# Side-chain changes in a nanobody against a Bacteroidota thermonuclease

The starting design was a 119-residue nanobody (VHH) that set all three CDR loops against a largely helical face of a thermonuclease from Bacteroidota. Every statement about binding here rests on prediction, with structures and outcomes alike computed rather than measured.

Target sequence: MIYKTFLIFLFPIIIFSQSKSYKVIGVKDGDTVEILMDGKPQVVRLSHIDCPEKKQPFGNNAKQFVSDVCFGRKVKLSTGWKKDRNKRLLAEIILSNGKNLNKELVKNGLAWHFKRYSKDNSYDDLEKQAKKLELGLWKDKNPVAPWEWRKSRKKTSHRSVSTSNK

Starting design: EVQLVESGGGLVQPGRSLTLSCAASGFSVRTNPMGWYRQAPGKQRELVAAIVYGGTGYADSVKGRFTISRDNAKNSIYLQMNSLRPEDTALYYCARLSNFSGPSGPGYWGQGTQVTVSS

Numbering runs sequentially along each chain and follows no antibody scheme. In CDR1, Arg30 formed a salt bridge with target Asp68, Asn32 hydrogen-bonded to target Lys99, and Thr31 and Pro33 rested on target Val69 and Lys107, respectively. In CDR2, Val52 and Tyr53 lay beside target Asn108. Phe100 of CDR3 covered a patch including target Leu126, Leu133 and Leu135, and framework Lys63 paired with target Glu134.

Each variant was made from, and compared with, the best design so far, called the template.

## Leucine in place of Tyr53

Leucine in place of Tyr53 reduced predicted binding. The tyrosine had lain against target Gln64, Phe65, Asn108 and Leu110, with a hydrogen bond to Asp68 and a backbone hydrogen bond to Asn108. The variant could not be placed reliably, but leucine lacks both the ring and the hydroxyl, and either may have mattered.

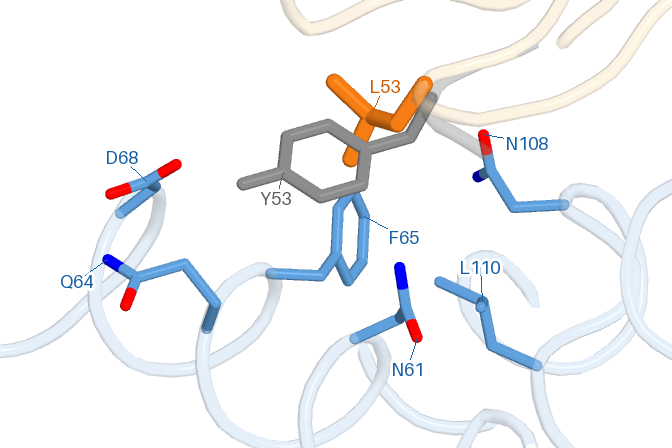
Leucine (orange) in place of Tyr53 (gray), laid onto the template's pose, with target residues including Gln64, Phe65 and Asp68 in blue. Dashes in these pictures mark polar contacts in a single prediction; the description keeps to bonds found in a majority of the models.

## Alanine in place of Pro106

Predicted binding fell with alanine in place of Pro106. This CDR3 proline had no stable contact with the target, and the variant's pose was uncertain, so contacts did not explain the loss. Proline restricts the backbone and may have helped shape the loop.

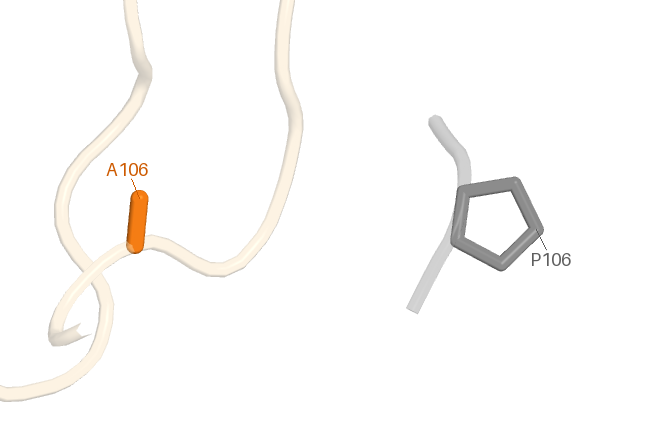
Alanine in place of Pro106, laid onto the template's pose, with no target residue near enough to draw.

## Alanine in place of Tyr53

With alanine in place of Tyr53, predicted binding was reduced, and no dependable pose emerged. A methyl group probably could neither cover target Phe65 and Leu110 nor make up for the hydrogen bond to Asp68.

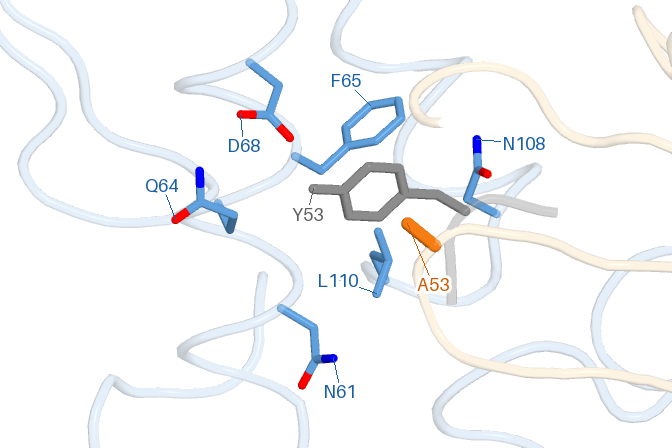
Alanine in place of Tyr53, with target Phe65, Asp68 and Leu110.

## Glutamate in place of Leu97 and phenylalanine in place of Ser98

Glutamate in place of Leu97, together with phenylalanine in place of Ser98, improved predicted binding. In CDR3, Leu97 had only grazed target Lys107, whereas Glu97 formed salt bridges with target Lys99 and Lys107, although near the like-charged Glu104. Ser98 had made a backbone hydrogen bond to target Lys107, while Phe98 settled against target Gln129, Leu133 and Leu135.

Binder Phe100 left target Lys107, Leu133 and Leu135 for Lys132, and binder Tyr53 added packing against target Asp68. Charge pairing or the new aromatic contact could have helped, but neither was isolated. Both changes entered the template.

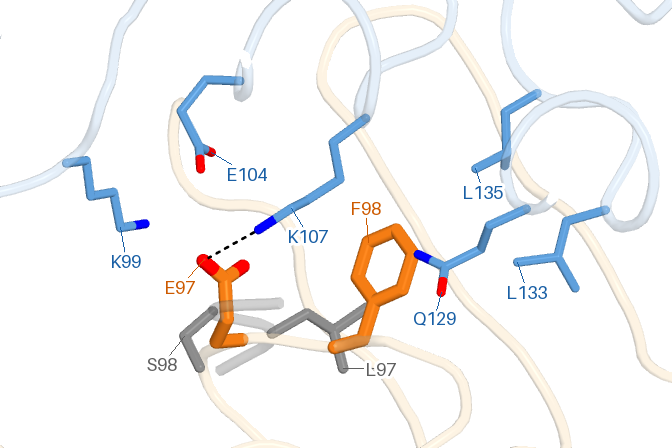
Glutamate in place of Leu97 and phenylalanine in place of Ser98, with the old binder laid onto the new pose near target Lys99, Lys107, Leu133 and Leu135.

## Glutamate in place of Phe98

Glutamate in place of Phe98 lowered predicted binding. The ring's contacts with target Gln129, Leu133 and Leu135 gave way to a salt bridge with target Lys99. Binder Glu97 lost both its salt bridges, along with its closeness to target Glu104, and binder Phe100 returned to target Lys107. The adjacent glutamates may have competed for one lysine, leaving little to offset the lost packing.

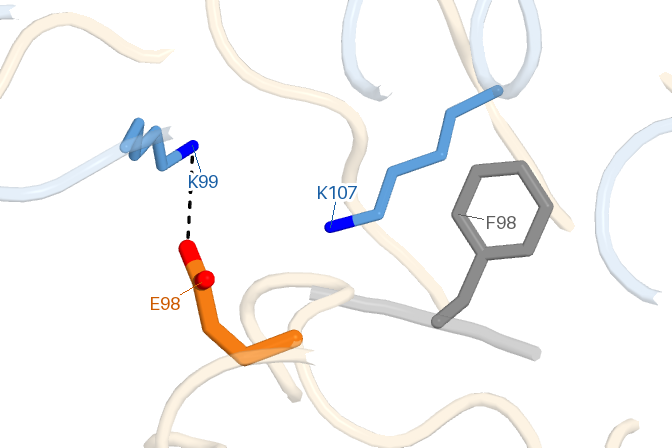
Glutamate in place of Phe98, with the old binder laid onto the new pose beside target Lys99 and Lys107.

## Phenylalanine in place of Thr56 and glutamine in place of Phe98

A variant with phenylalanine in place of Thr56 and glutamine in place of Phe98 showed greatly reduced predicted binding. Thr56 in CDR2 had made a backbone hydrogen bond to target Lys139, and Phe98 had covered target Leu133 and Leu135. No reliable pose was found. Added bulk at one site, added polarity at the other, or both could have been responsible.

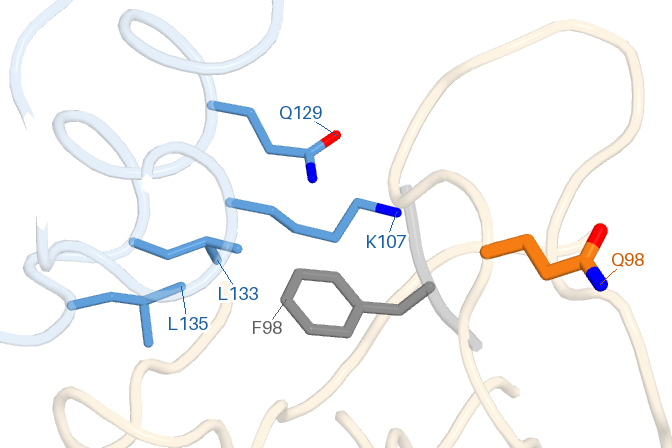
Glutamine in place of Phe98, laid onto the template's pose near target Gln129, Leu133 and Leu135.

## Isoleucine in place of Tyr53

Predicted binding dropped sharply with isoleucine in place of Tyr53. The new contacts could not be established, but a branched aliphatic chain presumably could not reproduce the flat ring against target Gln64 and Phe65, or the hydrogen bond to Asp68. As with leucine, hydrophobicity alone seemed insufficient.

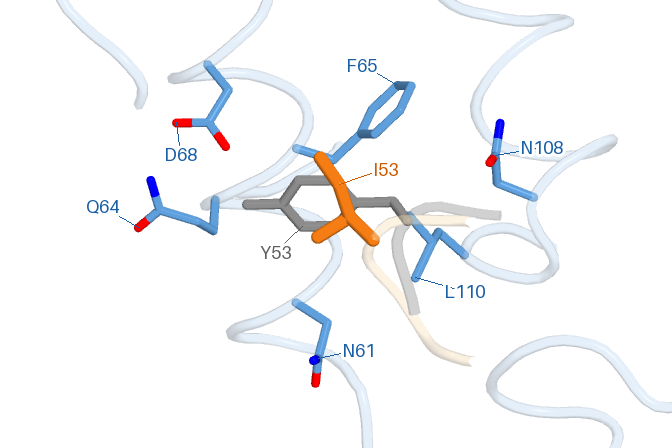
Isoleucine in place of Tyr53, with target Gln64, Phe65 and Asp68.

## Asparagine in place of Tyr58

Asparagine in place of Tyr58 improved predicted binding and was carried forward. Both residues at this CDR2 position only brushed target Leu133, so their own contacts did not explain the gain. Binder Phe100 regained contact with that leucine, suggesting an indirect effect of the smaller side chain.

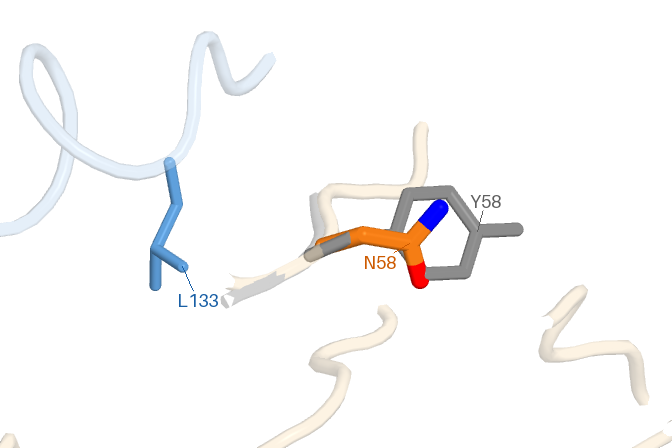
Asparagine in place of Tyr58, beside target Leu133.

## Isoleucine in place of Val52

Isoleucine in place of Val52 caused a large reduction in predicted binding. The valine had nestled against target Asn108 and Leu135, and the variant had no trustworthy pose. Isoleucine is just one methylene larger, which suggested a site with little spare room.

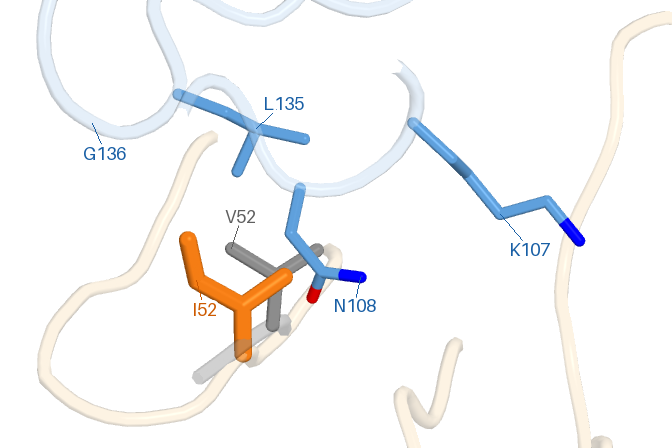
Isoleucine in place of Val52, with target Asn108, Leu135 and Gly136.

## Arginine in place of Tyr53

With arginine in place of Tyr53, predicted binding was much reduced. Arginine could in principle pair with target Asp68, but no convincing pose supported that. Its flexible, charged chain was probably a poor substitute for a ring against target Phe65 and Leu110.

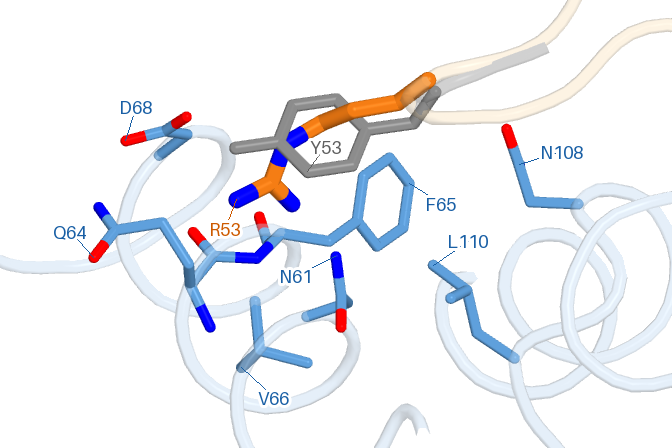
Arginine in place of Tyr53, laid onto the template's pose near target Phe65, Asp68 and Leu110.

## Alanine in place of Gly54

Predicted binding rose with alanine in place of Gly54, and the change joined the template. The CDR2 glycine had made no lasting contact, while alanine rested against target Asn61. Its methyl group may have filled a small gap or steadied the loop next to binder Tyr53.

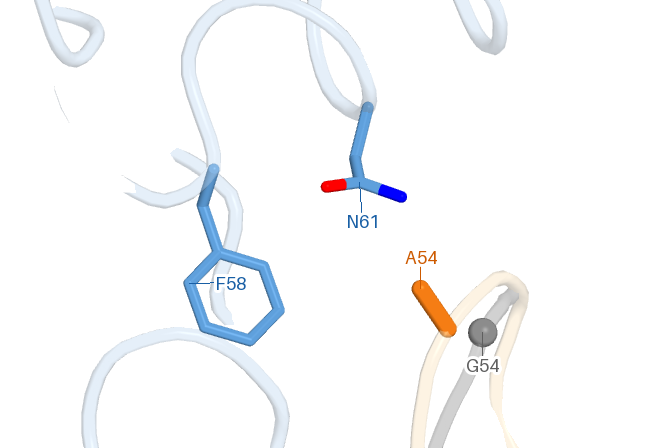
Alanine in place of Gly54, with target Phe58 and Asn61.

## Isoleucine in place of Glu97

Isoleucine in place of Glu97 improved predicted binding and was kept. The salt bridges to target Lys99 and Lys107 disappeared, as did the like-charge approach to Glu104. Ile97 instead packed against target Lys107, and both it and binder Phe98 made backbone hydrogen bonds to that lysine.

Phe98 gave up its packing on target Gln129, Leu133 and Leu135, while binder Phe100 picked up target Lys107 and Leu126. Lysine has a long hydrocarbon stem, and nonpolar contact there may have suited the site better than a charge so near target Glu104.

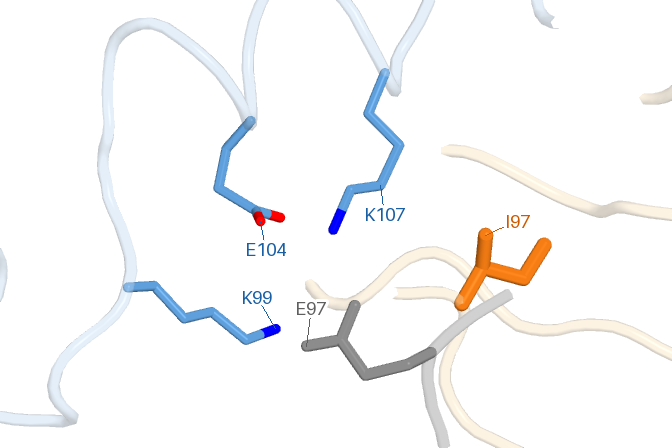
Isoleucine in place of Glu97, with target Lys99, Glu104 and Lys107.

## Glutamate in place of Tyr53

Glutamate in place of Tyr53 reduced predicted binding severely and left the pose unresolved. It removed the ring from target Phe65 and Leu110 and would probably have been repelled by target Asp68, the tyrosine's hydrogen-bond partner.

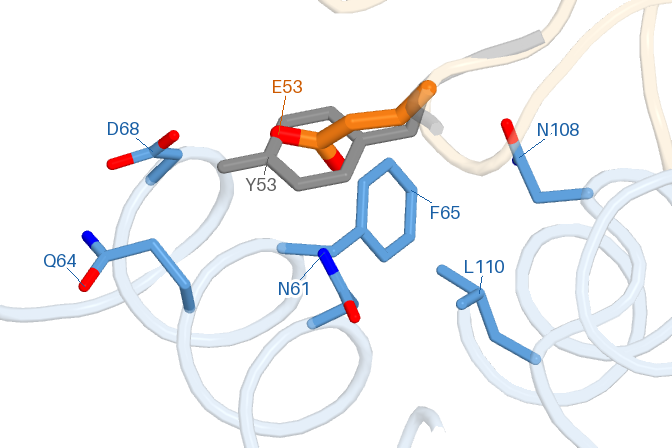
Glutamate in place of Tyr53, laid onto the template's pose near target Phe65, Asp68 and Leu110.

## Glutamine in place of Asn99

Predicted binding declined with glutamine in place of Asn99. The asparagine had skimmed target Leu126, and glutamine made similarly faint contact with Leu126 and Gln129. However, target Lys107 lost its backbone hydrogen bonds with binder Ile97 and Phe98, and its packing with binder Phe100. The longer side chain may have shifted CDR3.

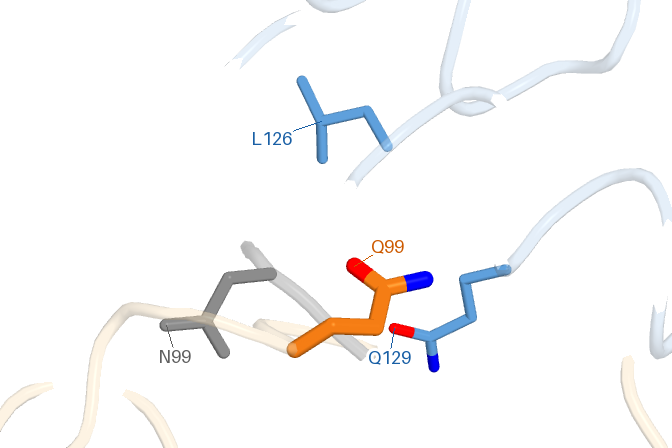
Glutamine in place of Asn99, with target Leu126 and Gln129.

## Glycine in place of Asn32

Glycine in place of Asn32 brought a steep reduction in predicted binding. The asparagine had hydrogen-bonded to target Lys99, and the variant could not be positioned with confidence. Losing that bond, loosening CDR1, or both may have been the cause.

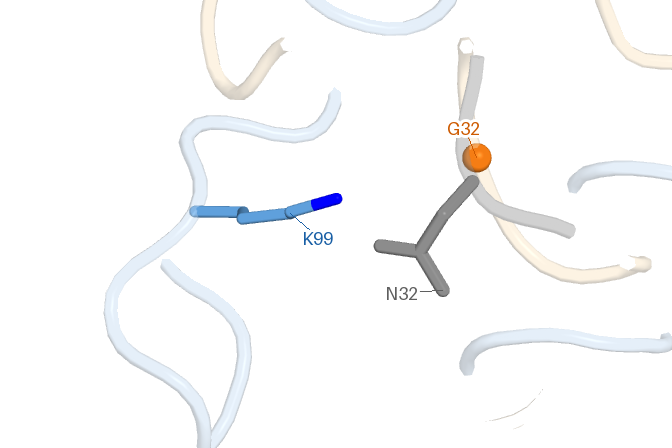
Glycine in place of Asn32, laid onto the template's pose beside target Lys99.

## The final design and what the predictions favored

The best design carried alanine in place of Gly54, asparagine in place of Tyr58, isoleucine in place of Leu97 and phenylalanine in place of Ser98. Its predicted binding was greatly improved over the start, and its interface was modelled with confidence.

Final design: EVQLVESGGGLVQPGRSLTLSCAASGFSVRTNPMGWYRQAPGKQRELVAAIVYAGTGNADSVKGRFTISRDNAKNSIYLQMNSLRPEDTALYYCARIFNFSGPSGPGYWGQGTQVTVSS

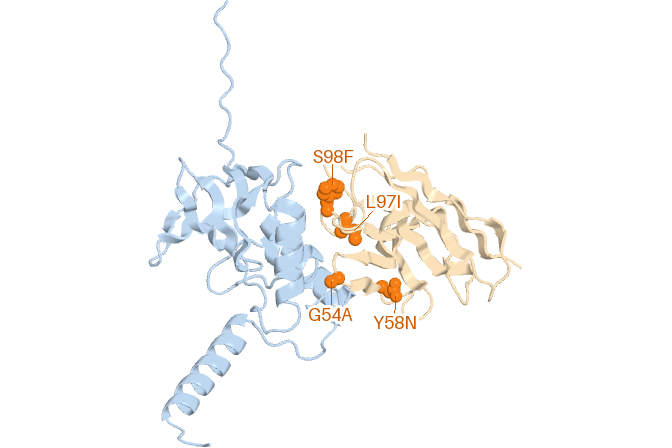
The whole final complex, with the target pale blue, the binder pale orange and the side chains that differ from the start as orange spheres.

In CDR2, the predictions favored tyrosine at 53, offering a ring to target Phe65 and Leu110 and a hydrogen bond to Asp68. Around it they preferred compact side chains, with valine at 52, alanine at 54 and asparagine at 58. In CDR1, they favored keeping Asn32 as a polar partner for target Lys99. The salt bridges from binder Arg30 and Lys63 persisted but were not tested.

In CDR3, the favored arrangement gathered around target Lys107, with nonpolar Ile97 against it, backbone hydrogen bonds from Ile97 and Phe98, and Phe100 spanning that lysine and the target's leucine patch. Phenylalanine was preferred to glutamate at 98, though that comparison preceded the loss of its packing contacts.

The predictions argued against aliphatic or charged residues at binder position 53, even one extra methylene at 52 or 99, glycine at 32, and alanine in place of Pro106.